Helical minibinder recognition of a Rieske domain-containing protein

The target was a Rieske domain-containing protein from Bacteroidota. Its binding site spanned several strands and their adjoining loops, where hydrophobic side chains lay among small polar residues and accessible backbone groups. All structures and binding outcomes described here were computed, and none was tested by experiment.

Target sequence: MKLSNFYLLLLIIFICNCSSNINDSRCNFLLNFDIYYEVNLNLPQYSDLNFISNSVYIPDVGNGGIIIVNSGTGFLAWDASDPNHEILPCSILNINGLEATSSCAQQNSYSLITGQSIGTVLNCALKAYRVESNGNVLIISSF

Starting sequence of the 70-residue minibinder: SEEMKKALKEQIKANQENIKELLKILLALQKALKEGKNEEKTKKAIEQVINQMEDPAGYIEQYQEQIQNL

Predicted starting complex, target first:
């Protein structure tokens, strides 16, 4: 067995062990779109956001759409695509209260409050968007 | 090493901030429950928030143990 092949095998093992909550904020599955979207809380399609723990899904913006949640202390906005999976129909997260879960085989799940994965340490948190309030209008934009 | 110890302390702080955020939301949800707003949905959200605190609480304990072993 050649020494170079053994060294390459050891190098692969080190790379595979380099994933944790501690030291990896680089996330490459999702694209960094420059988004701008306005939400009028008085419109019927958005009126659920006036109630704590309610969410709205907005399709066809960003990677997988936008999830907006009334956390009780403010509004939070997340890209609806699983940040730890290639973009596929199964990787658009399904809202369940204050959680969002993938339909893909991994069934990755996330807090809609912190953006962090639930139950398992994953490389990437949910992709966040800025939320600004102007009267009854929320302005959702990229950072 | 000192680099690993610093990284673990930063993760402890991040998880403490996550717990603080979850506690703020829990208090808001408990207030909404007392006011009778969306009772079933609010009870579910409370349960989810309490459950979501388990991860960062466990990570803090684990990282504190790792620091002691460095």
């Amino acid at each position: 067995m050649k020494l170079s092949n053994f060294y390459l095998l050891l190098l692969i093992i080190f790379i595979c062990n380099c994933s944790s909550n501690i030291n990896d904020s680089r996330c490459n599955f999702l694209l960094n779109f420059d988004i701008y979207y306005e939400v009028n809380l008085n419109l019927p399609q958005y009126s659920d956001l006036n109630f704590i723990s309610n969410s709205v899904y907005i399709p066809d913006v960003g990677n997988g759409g936008i999830i907006i949640v009334n956390s009780g202390t403010g509004f939070l906005a997340w890209d609806a695509s699983d940040p730890n999976h290639e973009i596929l129909p199964c990787s658009i997260l399904n809202i369940n209260g204050l959680e969002a879960t993938s339909s893909c085989a991994q069934q990755n799940s996330y807090s809609l409050i912190t953006g962090q994965s639930i139950g398992t340490v994953l490389n990437c948190a949910l992709k966040a968007y800025r939320v600004e309030s102007n009267g009854n209008v929320l302005i959702i934009s990229s950072f | 090493s000192e680099e690993m110890k610093k990284a673990l302390k930063e993760q402890i702080k991040a998880n403490q901030e996550n717990i603080k955020e979850l506690l703020k939301i829990l208090l808001a949800l408990q207030k909404a429950l007392k006011e009778g707003k969306n009772e079933e949905k609010t009870k579910k959200a409370i349960e989810q928030v309490i459950n979501q605190m388990e991860d960062p609480a466990g990570y803090i304990e684990q990282y504190q143990e790792q620091i002691q072993n460095l």

The binder presented two helices to the site. On helix 1, Asn18 rested against target Thr114, Leu22 against Ile113 and Thr114, and Ile25 against Ser71, Thr73 and Ile113. Further along, Ala28 met target Gly72 and Leu29 met target Ile52.

Helix 2 was the more polar partner. Its Lys41 and Lys44 formed hydrogen bonds to target Asn54 and Asn96, respectively, while Gln48, Gln52 and Asp55 bonded to the target backbone. Binder Ala45 lay against target Leu98, and binder Tyr59 against target Val121. A script chose the mutations, and each variant was built from and compared with the best design so far, called the template.

Binding was evaluated for Ala32Gln, which was predicted to help. Ala32, on helix 1, had only grazed target Ile52, whereas glutamine lay against that residue and formed a hydrogen bond to its backbone. Lys37 and Asn38 in the binder's loop also gained contact with target Phe51. The longer side chain probably anchored this end of the helix by bringing an amide within reach of the target's main chain. This variant became the template.

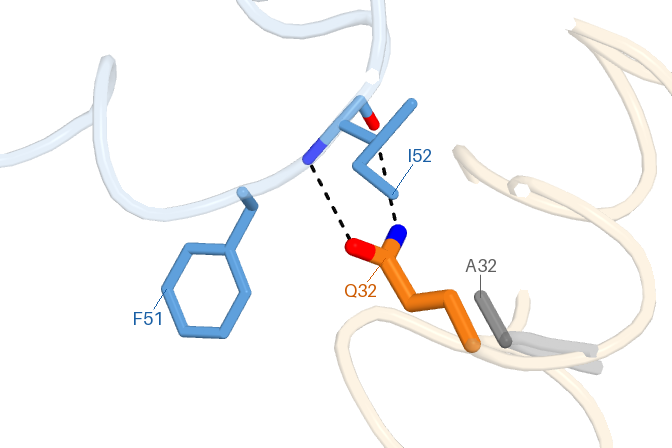
Ala32Gln is shown with the old side chain in gray, the new one in orange, and target Phe51 and Ile52 in blue. Throughout, dashed lines are the polar contacts of just the one model drawn; the text goes by what most predictions agree on, which may be fewer bonds.

In the presence of Leu22Val, modelled binding appeared greatly diminished. Leucine on helix 1 had spanned target Ile113 and Thr114, but valine reached only Ile113. The binder moved, and its Asn18 lost Thr114 as well. Valine is shorter and branches closer to the backbone, so hydrophobicity without leucine's reach was apparently insufficient. The template kept Leu22.

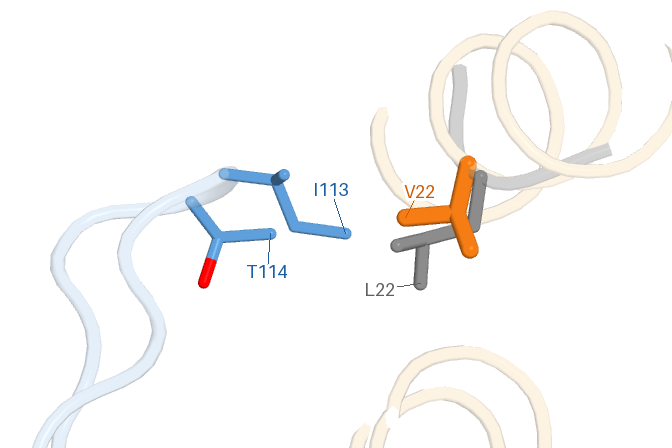
Leu22Val is shown beside target Ile113 and Thr114, with the old binder superimposed on the new pose.

Benchmarked against the template, Gln52Phe ranked lower for predicted binding. Gln52, on helix 2, had formed hydrogen bonds to the target's Leu98 backbone and to Ser111, while touching Ser111 and Ile118. Phenylalanine gave up those bonds and spread across target Leu98, Glu99, Ser111, Ile113 and Ile118. As the binder resettled, its Gln48 gained contact with target Gly97 and Leu98, but Asn18 left target Thr114, and Leu22 left both Ile113 and Thr114. The ring seemed to be accommodated at the expense of helix 1, and the mutation was dropped.

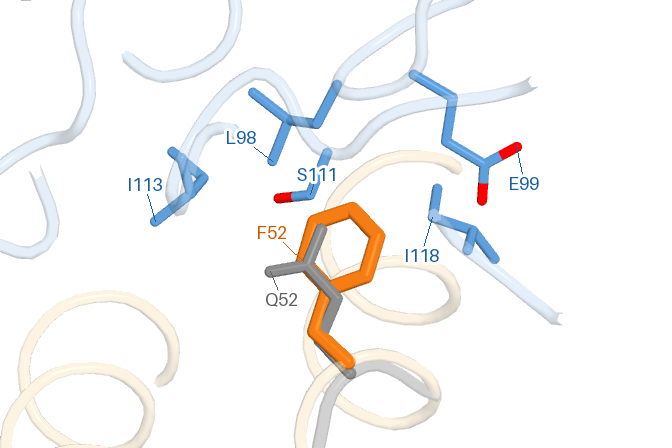
Gln52Phe is shown among target Leu98, Glu99, Ser111, Ile113 and Ile118, with the old binder superimposed on the new pose.

For Ala28Gly+Gln52Glu, the computed verdict was far worse. Ala28 on helix 1 had been in marginal contact with target Ile52 and Gly72, and glycine only brushed Ile52. Glutamate at position 52 held on to target Ser111 but lost Ile118 and the bond to the Leu98 backbone. In the altered pose, binder Gln32 gained target Phe51 while Leu22 lost target Thr114. Glycine tends to destabilize helices, and a carboxylate cannot donate a hydrogen bond as an amide can. Either could have contributed, and neither mutation was kept.

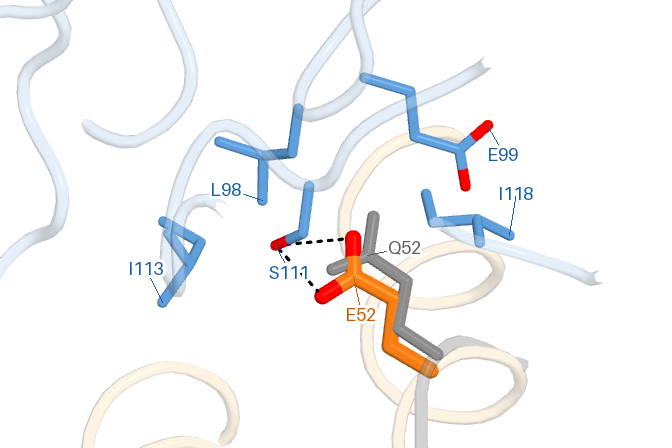
Gln52Glu is shown among target Leu98, Glu99, Ser111, Ile113 and Ile118.

When Asn18His was evaluated, it neither helped nor hurt predicted binding. Histidine preserved the contact between this helix 1 position and target Thr114, and it also reached target Gln116, to which it formed a hydrogen bond. A new polar contact may yield little when both partners must give up water to make it. The template retained Asn18.

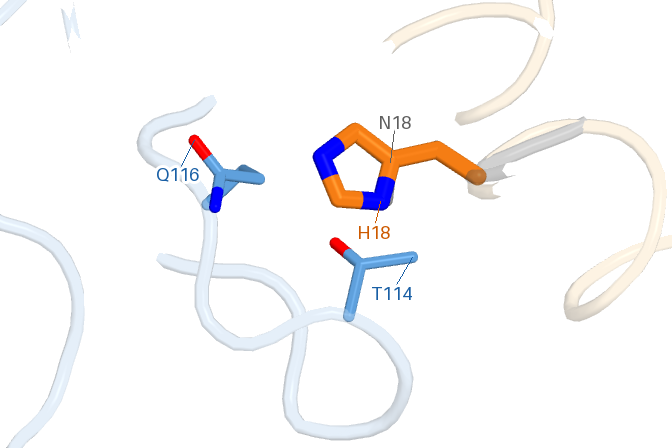
Asn18His is shown beside target Thr114 and Gln116, with the old binder superimposed on the new pose.

With Asp55Asn present, binding appeared diminished in the model. Aspartate on helix 2 had bonded to the backbone of target Gly119. Asparagine bonded to the backbones of both Ser117 and Gly119, and a change of pose let binder Asn15 bond to target Gln116. These added contacts did not explain the decline, although the lost negative charge or the movement itself may have mattered. Asp55 stayed.

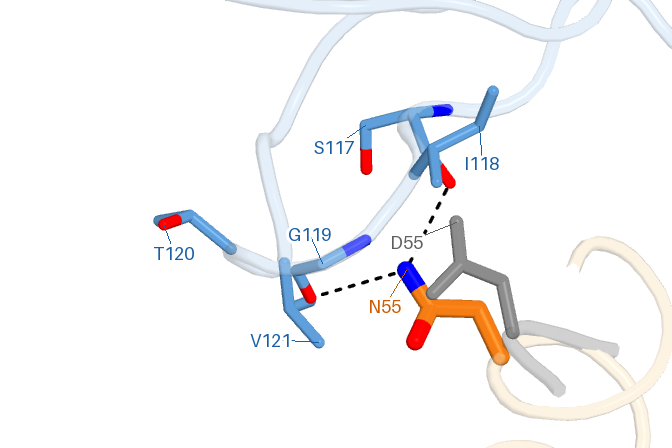
Asp55Asn is shown along target Ser117 to Val121, with the old binder superimposed on the new pose.

Compared with the template, Asn18Lys+Gln48Gly ranked far lower for predicted binding. Lysine at position 18 gave up target Thr114 and only skimmed Gln116. Gln48, on helix 2, had bonded to the backbones of target Asn96 and Leu98 and rested on Glu99, whereas glycine kept just a faint contact with Glu99. The binder shifted, separating its Leu22 from target Thr114 and its Ala45 from target Leu98, and breaking the bond from its Lys44 to target Asn96. Removal of the Gln48 amide was a plausible cause, but its effect could not be separated from that of the lysine. Both mutations were discarded.

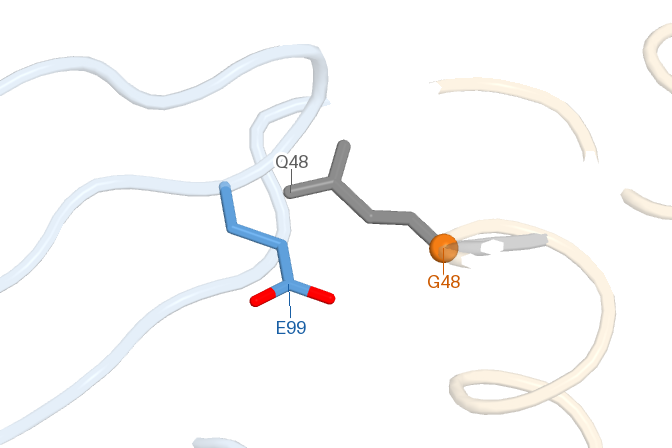
Gln48Gly is shown beside target Glu99, with the old binder superimposed on the new pose.

For Ile25Val+Tyr63Phe, the prediction was better binding. Valine on helix 1 kept isoleucine's contacts with target Ser71 and Ile113 but no longer met Thr73, and the pose changed. Position 63 on helix 2 had no persistent target contact with either aromatic residue. A smaller side chain at 25 may have let the helix settle more favorably, or loss of the hydroxyl at 63 may have acted within the binder. Neither mutation was tested alone, and both passed into the new template alongside Gln32.

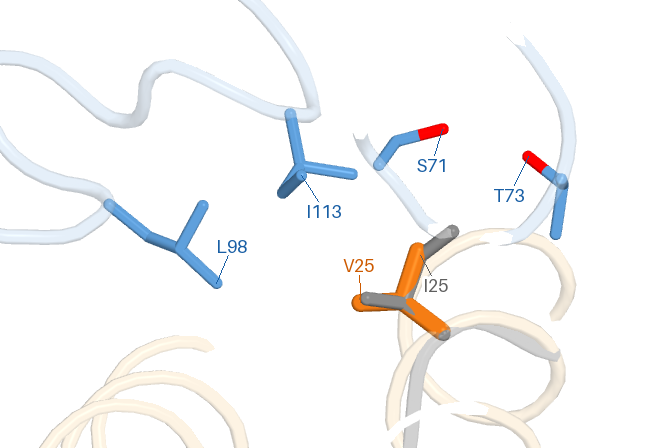
Ile25Val is shown among target Ser71, Thr73, Leu98 and Ile113, with the old binder superimposed on the new pose.

Binding was computed for Asn51Lys, which brought no clear gain or loss. Neither side chain at this helix 2 position engaged the target consistently, so the added charge presumably had little to act on. The template was unchanged.

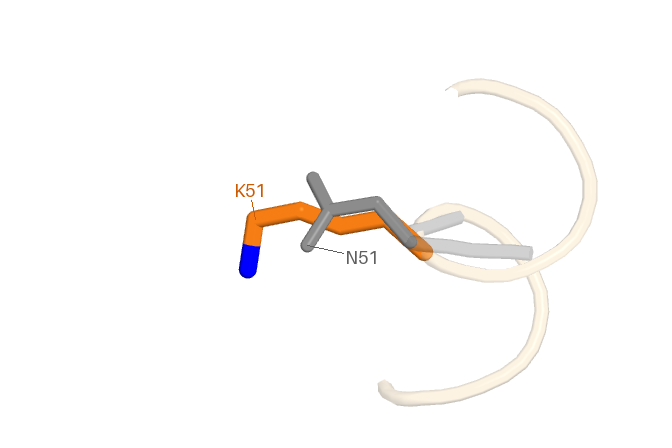
Asn51Lys is shown with no target residue near enough to be drawn.

In the presence of Gln52Met, predicted binding appeared essentially unaffected. Methionine lacked glutamine's hydrogen bonds to the target's Leu98 backbone and Ser111, but lay against Leu98, Glu99, Ser111 and Ile118. Packing by a flexible side chain of similar length apparently made up for the polar contacts. Gln52 remained in the template.

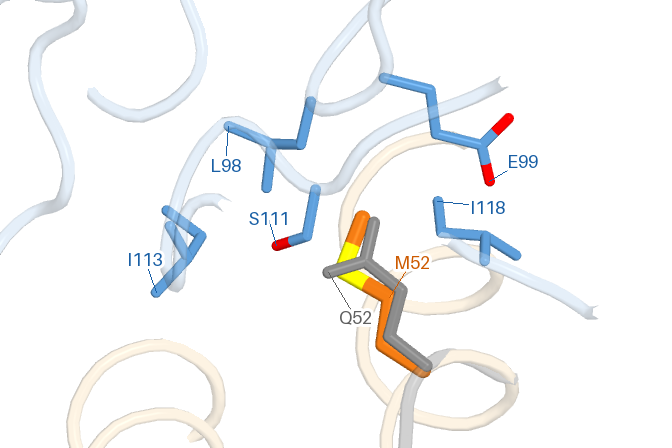
Gln52Met is shown among target Leu98, Glu99, Ser111, Ile113 and Ile118.

Set against the template, Leu8Ile ranked about equally for modelled binding. Binder position 8, early in helix 1, made no lasting target contact before or after the exchange. The two isomers have similar size and hydrophobicity, which probably made them interchangeable here. The mutation was not adopted.

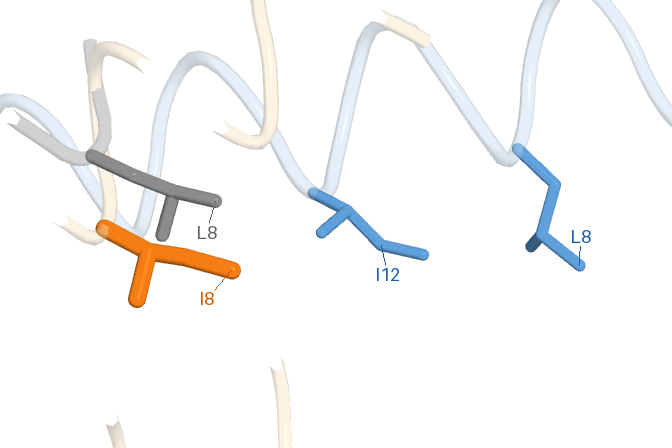
The binder's Leu8Ile is shown with the target's own Leu8 and Ile12.

For Ala45Ser, the computed verdict was no real difference. Serine on helix 2 maintained alanine's contact with target Leu98 and added a hydrogen bond to target Ser53, while binder Asn38 lost its contact with target Phe51. The gain and loss may have offset each other. The template kept Ala45.

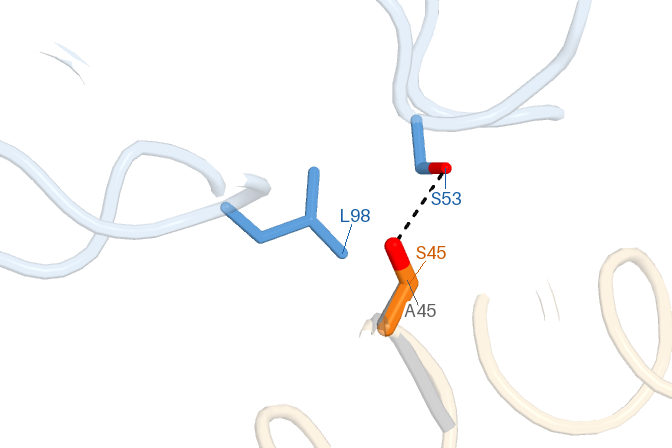
Ala45Ser is shown beside target Ser53 and Leu98.

On evaluation, Leu8Glu was predicted to hurt binding. Like leucine, glutamate at binder position 8 had no regular partner on the target, yet the pose moved and Asp55 lost its bond to the backbone of target Gly119. Since isoleucine had been tolerated, a hydrophobic residue here may have supported the binder's own fold and thus the placement of helix 2. The mutation was rejected.

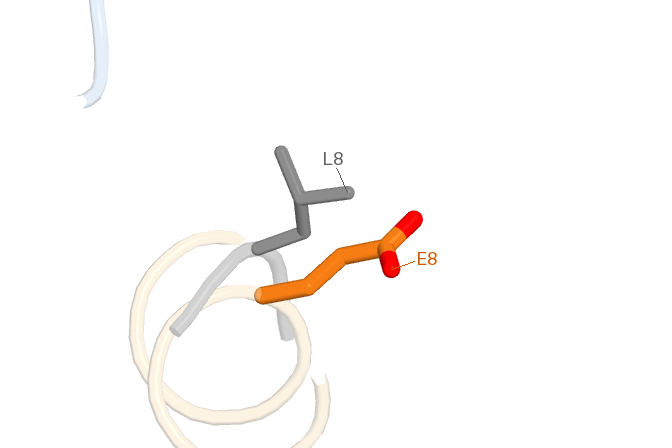
Leu8Glu is shown with the old binder superimposed on the new pose and no target residue near enough to be drawn.

With Asn69Ser in place, modelled binding appeared about the same. This position, at the far end of helix 2, formed no sustained target contact with either residue, consistent with its indifference to a small polar exchange. Asn69 was retained.

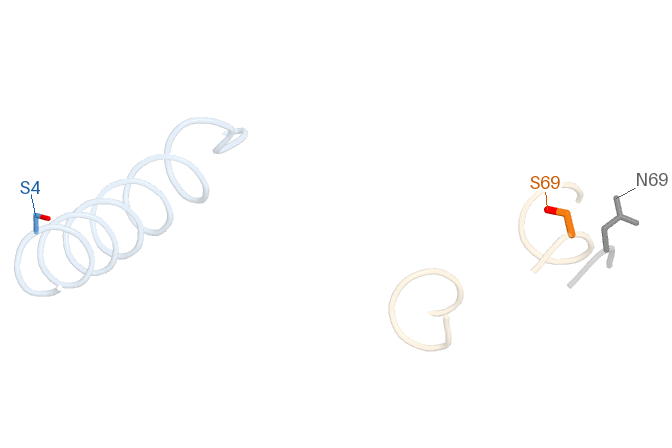
Asn69Ser is shown with target Ser4.

Benchmarked against the template, Asn38Phe ranked far lower for predicted binding. Asn38, in the binder's loop, had rested on target Phe51 and formed a hydrogen bond to target Asn54. The variant could not be placed reliably on the target, so its contacts were unknown. Phenylalanine would have forfeited the side-chain hydrogen bond and might have crowded or reshaped the loop, but this remained conjecture. The template kept Asn38.

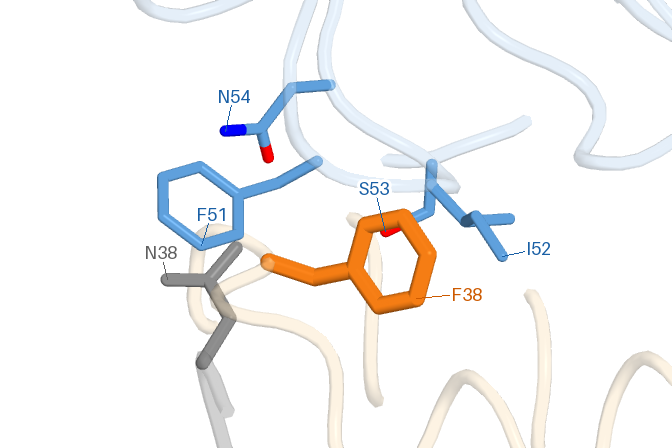
Asn38Phe is shown near target Phe51, Ile52, Ser53 and Asn54, with the variant superimposed on the earlier design's pose.

For Asn18His+Gln52Phe, the prediction was little or no difference. Histidine touched target Gln116 as well as Thr114, and phenylalanine exchanged glutamine's hydrogen bonds for packing against target Leu98, Glu99, Ser111 and Ile118. Binder Gln48 gained packing against target Leu98, while binder Lys24 lost target Thr73. In contrast to the earlier Gln52Phe variant, binder Leu22 kept its contacts. Either His18 or the template's intervening Ile25Val+Tyr63Phe could have made the ring tolerable. The pair was not carried forward.

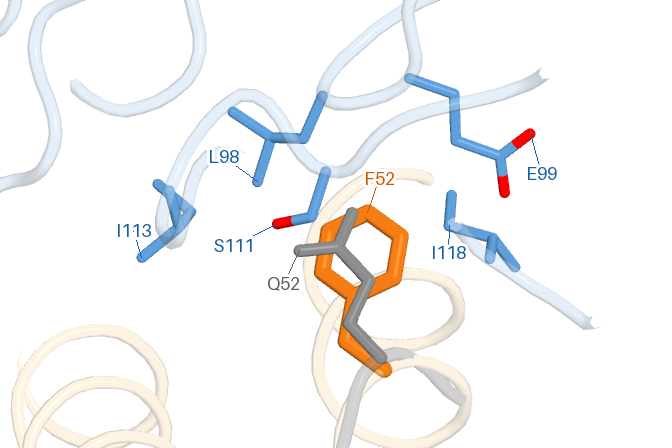
Gln52Phe is shown among target Leu98, Glu99, Ser111, Ile113 and Ile118.

The best design overall was Ala32Gln+Ile25Val+Tyr63Phe, which ranked above the starting design for predicted binding and had a confidently modelled interface.

Final sequence: SEEMKKALKEQIKANQENIKELLKVLLALQKQLKEGKNEEKTKKAIEQVINQMEDPAGYIEQFQEQIQNL

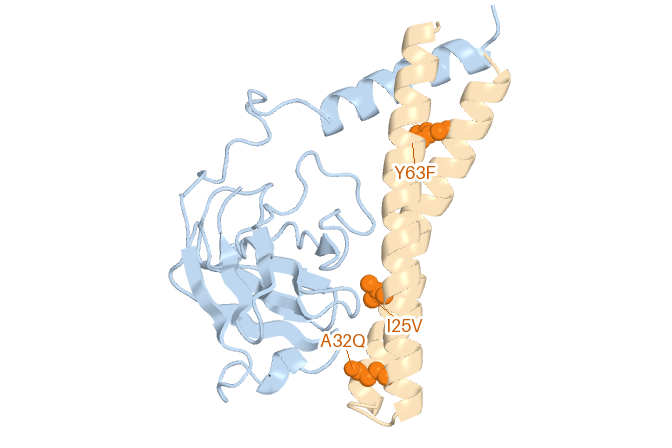
The final complex is shown with the target in pale blue, the binder in pale orange, and side chains that differ from the start as orange spheres.

Taken together, the predictions favored a binder that combined hydrogen bonds to the target backbone with well-fitted aliphatic packing. On helix 1, this meant glutamine at 32 to reach the backbone of target Ile52, and leucine at 22 to span target Ile113 and Thr114. Valine at 25 was favored in company with Phe63. In the loop, the small polar Asn38 suited target Phe51 and Asn54. On helix 2, the best design used the Gln48 amide against the backbones of target Asn96 and Leu98, and the Asp55 carboxylate against that of Gly119. Binder position 52 accepted glutamine or methionine, 45 accepted alanine or serine, and 18 accepted asparagine or histidine.

The predictions disfavored shortening binder Leu22 to valine, neutralizing Asp55 to asparagine, placing phenylalanine at 38, and replacing hydrophobic Leu8 with glutamate. Phenylalanine at 52 was harmful in one background and merely tolerated in another. Glycine in the interface helices, glutamate at 52 and lysine at 18 also warranted caution, although each was seen only as part of a double mutation.